# Designing a minibinder against the chaperone NapD

Target, NapD from Candidatus Thioglobus: MEQTKDSIDICGVLVHTSKGKEEEVKNALSIIEGVEVHHTTQDSRLLVTIELQGRKQIMDTMGSFNDIPYVISTVLTYQHSEEV

Starting binder: SELSLEELIEEIAEVMEEMRAEGNLSPDLEESFAELRRRHRSGMYDRRARRLLRRHEAIREIWNVANQ

This is the structural model for those sequences.
């Protein structure tokens, strides 16, 4: 299986947290490479983007969100890849 | 016909207004959008402008899903 390289990927993820744990989850997400938390809704959901080079890195990073305490669910809402 | 860049930026601006009305819009997100608009007005469509556009498209889609 050959690996392609030189792609820049971004995805948008909606992260639902336990009520009252939004800041803890935001802090845990904010230290992950390529991950930014842009907004927290009034019903405990975080608007998150992941920008990394390569689809595998994006998917691995998103998968790691499920290991963060108080994360109830993650939903991929947007994906864009730009090959070079 | 496809959605023009101007129409896309306008839709992103509407999302920014909705997020702002909900409260405490991030200063970083505000600055990011301002830079996208500056590059658009100057006709600058380099790699940075394209990355900013994709970032704001992603945020728009997440917001739309969150609000159904």
């Amino acid at each position: 299986m050959e690996q392609t390289k030189d792609s820049i990927d971004i995805c948008g993820v909606l992260v639902h947290t336990s009520k009252g744990k939004e800041e803890e989850v935001k802090n845990a997400l904010s230290i992950i490479e390529g991950v930014e938390v842009h907004h927290t809704t009034q019903d405990s959901r975080l608007l998150v983007t992941i920008e990394l080079q390569g689809r595998k890195q994006i998917m691995d990073t998103m998968g790691s969100f499920n290991d963060i305490p108080y994360v109830i669910s993650t939903v991929l809402t947007y994906q864009h890849s730009e090959e070079v | 016909s496809e959605l023009s860049l101007e129409e896309l930026i306008e839709e992103i601006a509407e999302v920014m207004e909705e997020m702002r009305a909900e409260g405490n819009l991030s200063p970083d997100l505000e600055e990011s959008f301002a830079e996208l608009r500056r590059r658009h007005r100057s006709g600058m469509y380099d790699r940075r402008a394209r990355r900013l556009l994709r970032r704001h498209e992603a945020i728009r889609e997440i917001w739309n899903v969150a609000n159904q």

All structures and outcomes here are computed predictions, untested by experiment.

## 1. E61P and V65H

Problem: In the binder's third helix, E61 rests on target Y78 and V65 on target T77. What do E61P and V65H do?

Solution: The candidate ranks far lower than the start and cannot be reliably placed on NapD. Proline probably disrupts the helix, though histidine may contribute.

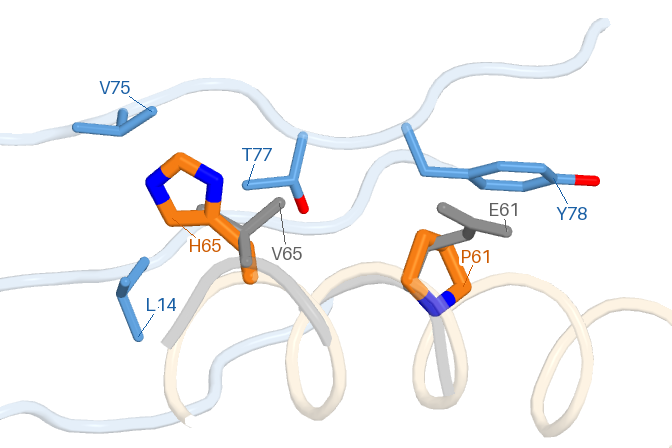
E61P and V65H near target T77 and Y78, with old side chains gray, new ones orange and target residues blue. In every panel, a dashed line is a polar contact in that particular model; a bond that most other predictions lack is treated as absent in the text.

## 2. R55K and I62Y

Problem: Binder R55 forms a salt bridge with target E51, while I62 lies against target G12, L14 and L47. How do R55K and I62Y fare?

Solution: They are predicted to weaken binding greatly. Lysine shifts to target E36 and I10, tyrosine keeps only target L47, and binder A66 leaves target L14. The aromatic ring may fit poorly here.

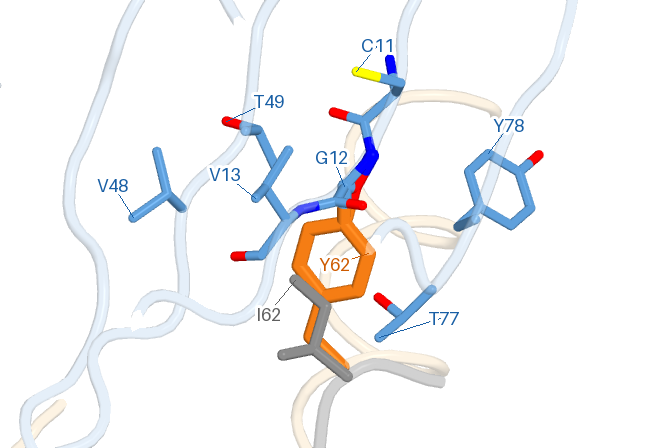
I62Y near target G12, T49 and T77.

## 3. R50N and I62Q

Problem: Binder R50 pairs with target E82, and I62 covers the patch around target L47. What follows from R50N and I62Q?

Solution: The ranking barely moves, so the start remains the running best. Asparagine loses the salt bridge, while glutamine packs into the patch and hydrogen-bonds to the backbone of target V48. These effects may cancel.

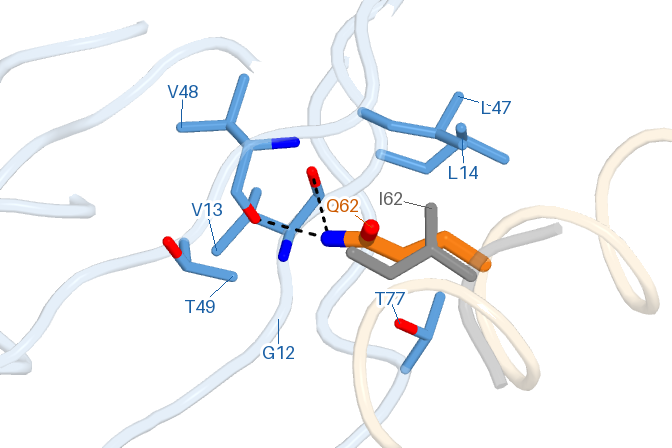
I62Q near target G12, L47 and V48.

## 4. I59V and I62A

Problem: Binder I59 touches target H38, and I62 touches target G12, L14 and L47. What happens when I59V and I62A shrink both?

Solution: This candidate is predicted to bind more tightly and becomes the running best. Valine keeps target H38, and alanine only target L47. In the binder's loop, G23 and S26 gain backbone hydrogen bonds to target H39 and H38, respectively. Less bulk may let the loop settle closer, but neither substitution can be credited alone.

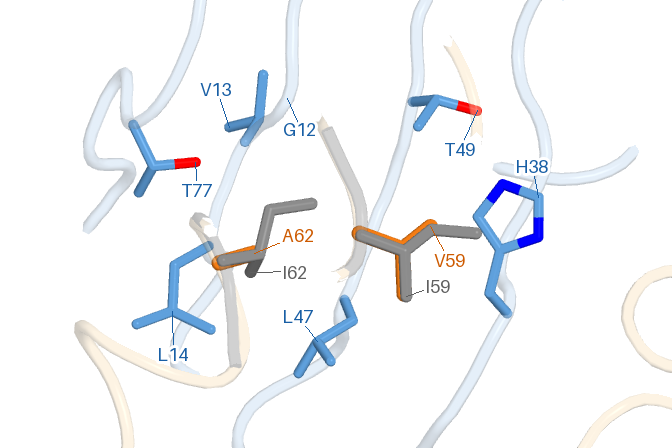
I59V and I62A near target L14, H38 and L47.

## 5. N24G and L29T

Problem: The binder's loop residue N24 grazes target H38, H39 and T40, while L29, in the second helix, leans on target H38. How do N24G and L29T compare?

Solution: The pair ranks higher and is carried forward. Glycine's backbone hydrogen-bonds to target H39 and T40, threonine bonds to target H38, and binder L25 gains a backbone bond to target H39. A flexible loop and a small hydroxyl-bearing side chain plausibly suit this polar strand.

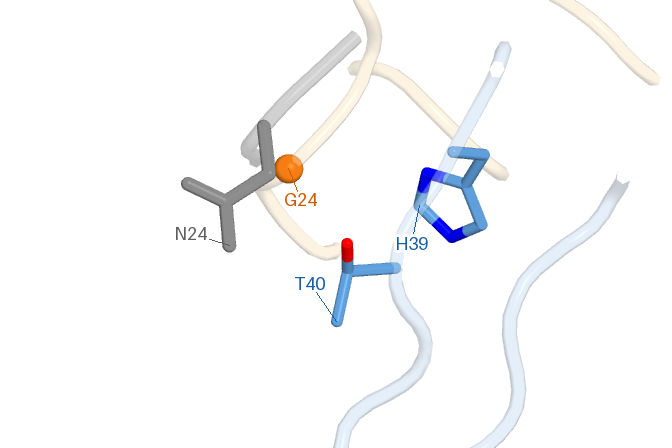
N24G beside target H39 and T40.

## 6. E22T and S26I

Problem: Binder E22 hydrogen-bonds to target H39 and Q42, and S26 pairs backbone to backbone with target H38. What do E22T and S26I change?

Solution: Binding is predicted to weaken. Threonine retains only a backbone bond to target Q42, isoleucine scarcely reaches NapD, and binder G24 and L25 each lose a bond. Together these losses probably loosen the loop's hold.

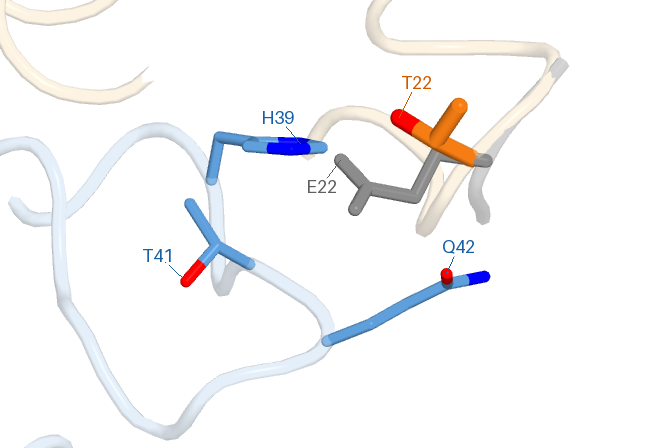
E22T near target H39, T41 and Q42.

## 7. M19L and E31R

Problem: In the binder's first helix, M19 contacts target H39; E31, in the second, has no steady partner. Do M19L and E31R matter?

Solution: Predicted binding is essentially unchanged. Leucine touches target H39 and L47, while arginine stays unengaged. Added packing may offset two lost backbone bonds in the loop.

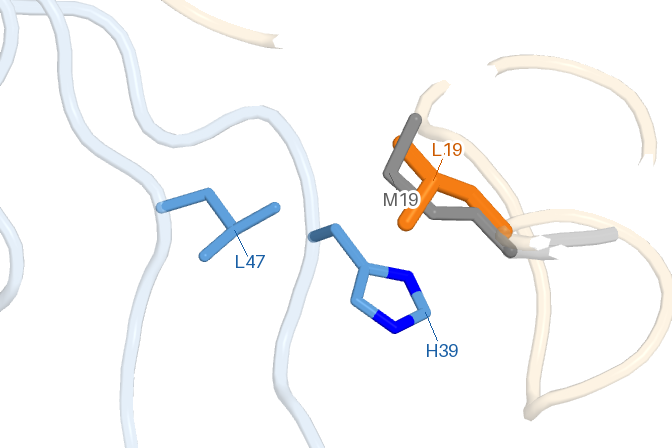
M19L beside target H39 and L47.

## 8. R55L and V59L

Problem: Binder R55 and V59 both touch target H38, and the arginine also pairs with target E51. Where do R55L and V59L rank?

Solution: They rank lower than the running best. Both leucines touch target H38, and they reach target T49 and L47, respectively. Extra hydrophobic contact apparently cannot replace the salt bridge, though bulk at position 59 may also hurt.

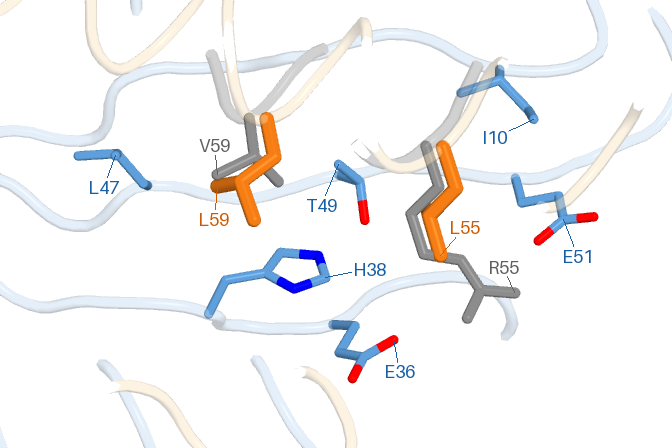
R55L and V59L near target H38, L47, T49 and E51.

## 9. T29L and R54Q

Problem: Binder T29 hydrogen-bonds to target H38, and R54 lies across target I10 and H80. What comes of T29L and R54Q?

Solution: The candidate is predicted to bind more weakly. Glutamine bonds to target H80, but leucine cannot replace threonine's hydrogen bond, and binder G24, L25 and S26 lose backbone bonds. This suggests that threonine helps seat the loop.

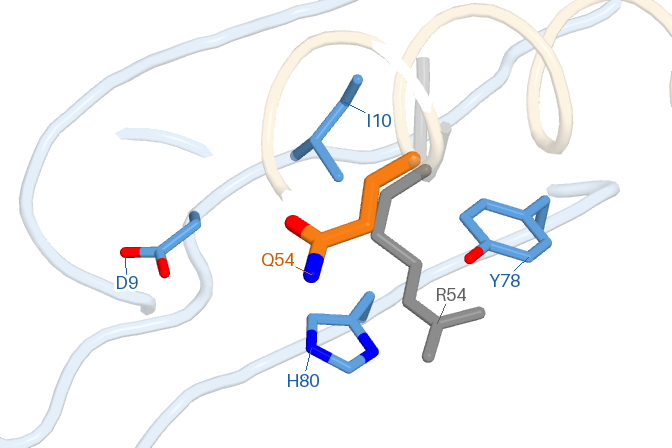
R54Q near target I10, Y78 and H80.

## 10. M19L and D28R

Problem: Binder M19 touches target H39, and D28 sits near the similarly charged target E36. What is the effect of M19L with D28R?

Solution: The ranking holds level. Arginine forms a salt bridge with target E36 and leucine adds target L47, but two loop bonds disappear, perhaps cancelling the gains.

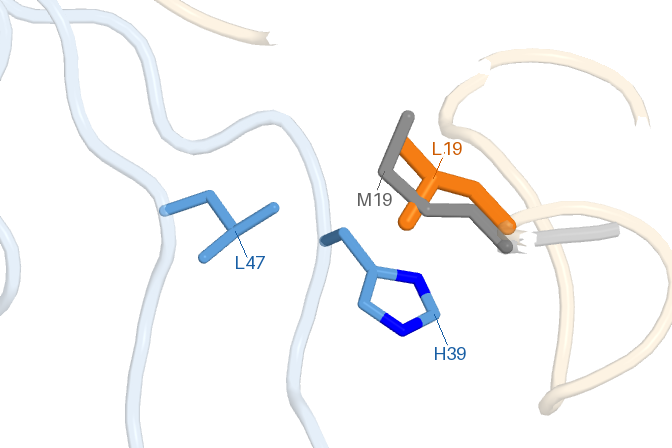
M19L with target H39 and L47.

## 11. R54T and A66D

Problem: Binder R54 contacts target I10 and H80; A66 touches target L14 and bonds through its backbone to target R45. How do R54T and A66D fare?

Solution: They are predicted to weaken binding. Threonine keeps both partners and aspartate gains a salt bridge with target R45, although binder V65 leaves target L14. The contacts do not clearly explain the decline.

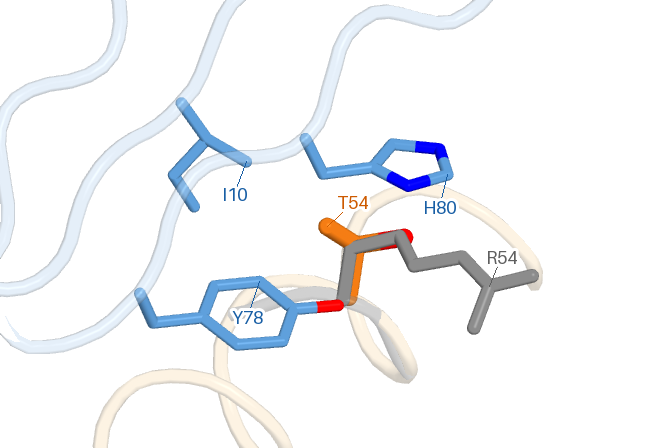
R54T near target I10, Y78 and H80.

## 12. M19L and S26E

Problem: Binder M19 rests on target H39, and S26 shares a backbone bond with target H38. What do M19L and S26E bring?

Solution: There is no appreciable change in rank. Glutamate keeps that bond and pairs with target K26, while leucine adds target L47. Again, two lost loop bonds may balance the gains.

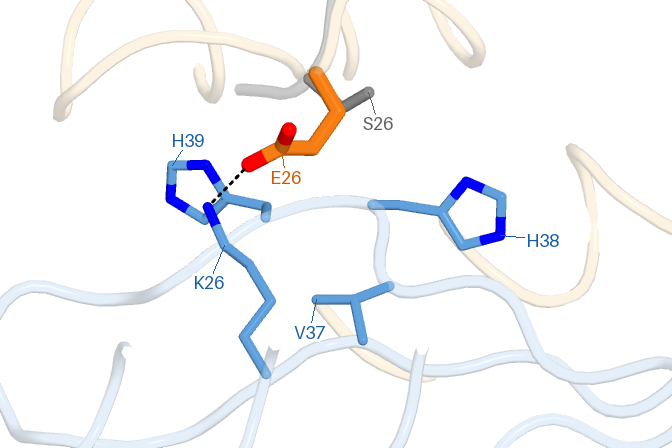
S26E near target K26, H38 and H39.

## 13. M19T and G23Y

Problem: Binder M19 contacts target H39, while G23 only skims target H39 and T40. What happens with M19T and G23Y?

Solution: This candidate ranks far lower, with no dependable bound arrangement. The loop may need glycine's flexibility, or position 19 a larger hydrophobic side chain; the two cannot be separated here.

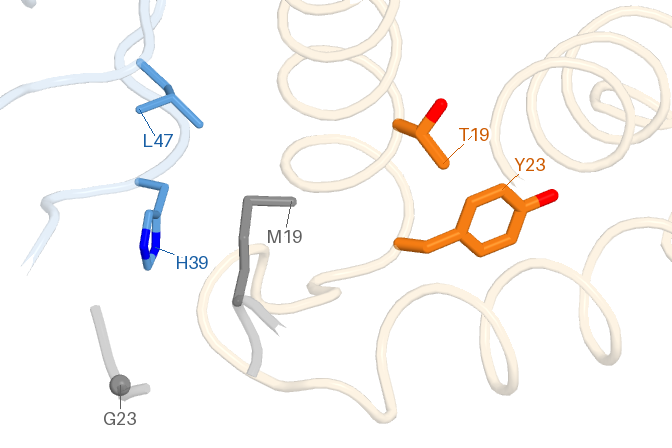
M19T and G23Y laid onto the running best's pose, near target H39 and L47.

## 14. R51I and E57M

Problem: Binder R51 touches target I8 and pairs with target E51, while E57 hydrogen-bonds to target Y78. How do R51I and E57M compare?

Solution: Predicted binding stays about the same. Isoleucine makes little contact, but methionine still lies on target Y78. Binder R54 now hydrogen-bonds to that tyrosine, possibly compensating.

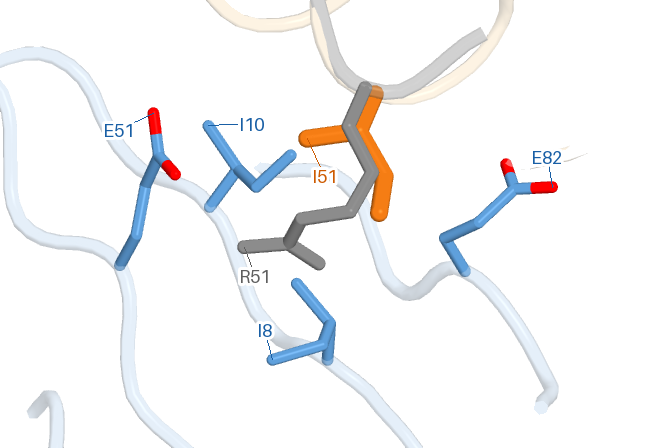
R51I near target I8, I10, E51 and E82.

## 15. R54H and A62L

Problem: Binder R54 meets target I10 and H80, and A62 meets target L47. What follows from R54H and A62L?

Solution: The candidate roughly ties with the running best. Histidine bonds to target Y78 and H80, and leucine spreads across the patch around target G12, while binder V65 loses target L14. Filling this patch more fully seems to offer little.

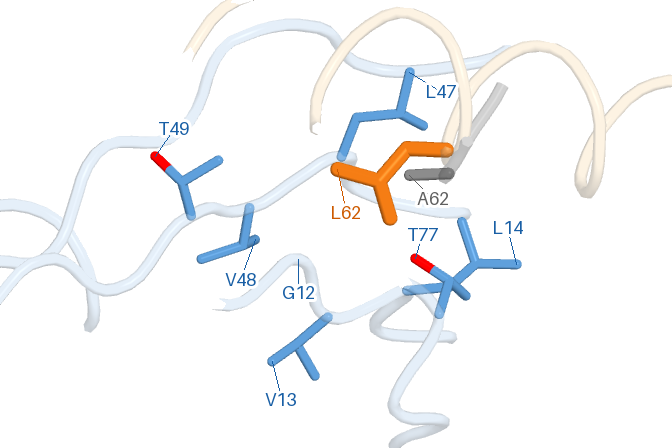
A62L near target G12, L14, L47 and T77.

## 16. E10A and A62I

Problem: Binder E10 has no lasting target contact, and A62 touches target L47. What does E10A do alongside A62I, which restores the original residue?

Solution: The rank hardly shifts. Alanine stays unengaged, and isoleucine covers target G12, V13, L14 and L47. Alanine at position 62 thus appears dispensable, hinting that I59V mattered in candidate 4.

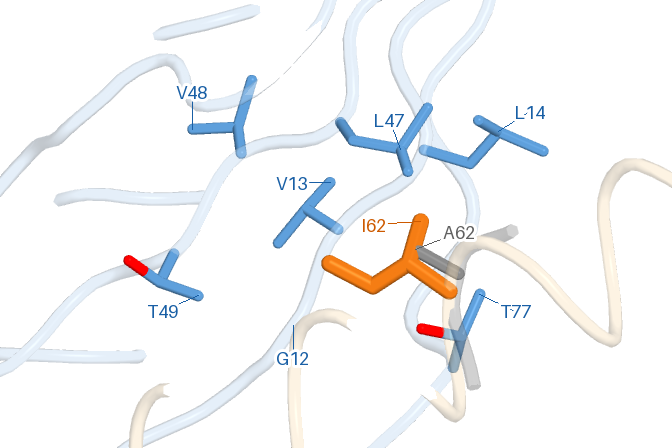
A62I near target G12, V13, L14 and L47.

## 17. R50Y and W63H

Problem: Binder R50 pairs with target E82, and W63 rests against target H39 and L47. Where do R50Y and W63H land?

Solution: They leave predicted binding much as it was. Tyrosine finds no steady partner and histidine keeps only target L47, so neither the salt bridge nor the larger ring looks essential.

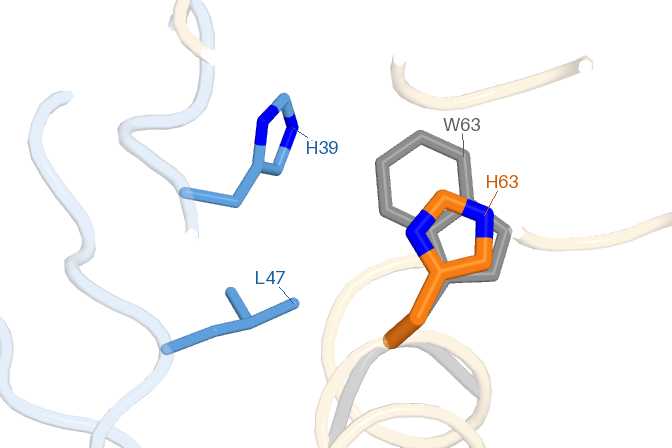
W63H beside target H39 and L47.

## 18. G24N and E61R

Problem: Binder G24 makes backbone bonds to target H39 and T40, and E61 lies on target Y78. What do G24N and E61R do?

Solution: The ranking is about even. Asparagine bonds to the backbone of target T40, and arginine still lies on target Y78, suggesting that charge matters little there. Tolerance of asparagine points tentatively to L29T as the useful substitution in candidate 5.

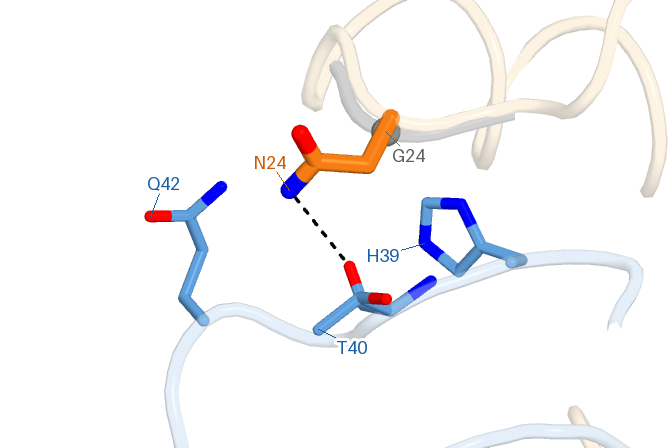
G24N near target H39, T40 and Q42.

## The final design and what NapD wants

Candidate 5 is the overall best. It carries N24G, L29T, I59V and I62A, and ranks far higher than the start.

Final binder: SELSLEELIEEIAEVMEEMRAEGGLSPDTEESFAELRRRHRSGMYDRRARRLLRRHEAVREAWNVANQ

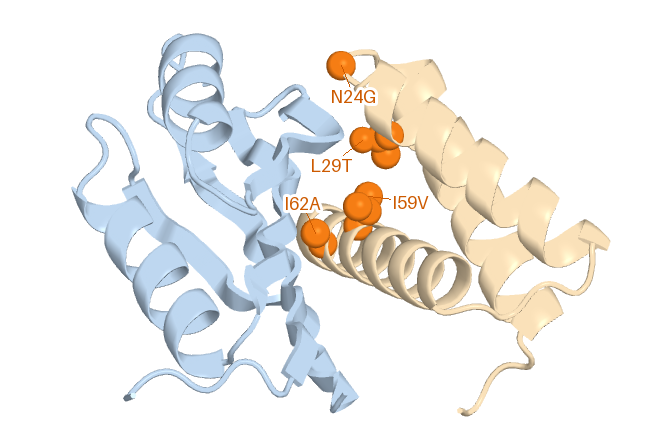
The final complex, with NapD pale blue, the binder pale orange and substituted side chains as orange spheres.

The predictions favor a binder that hydrogen-bonds along target H38 to Q42, using glutamate at 22, threonine at 29 and the loop backbone, especially at 26. They support keeping glycine at 23 and methionine or leucine at 19.

On the binder's third helix, they favor arginine at 55 facing target E51 and compact valine at 59 against target H38. Binder positions 57, 58 and 61 cover target Y78, while V65 and A66 offer small hydrophobic groups to target L14. Position 62 accepts alanine, leucine or isoleucine against target L47. Extra salt bridges bring no clear predicted gain.

Because substitutions came in pairs, the warnings are inferences: the predictions argue against proline in the third helix, tyrosine at binder positions 23 or 62, aspartate at 66, and trading the polar contacts at 29 or 55 for hydrophobic bulk.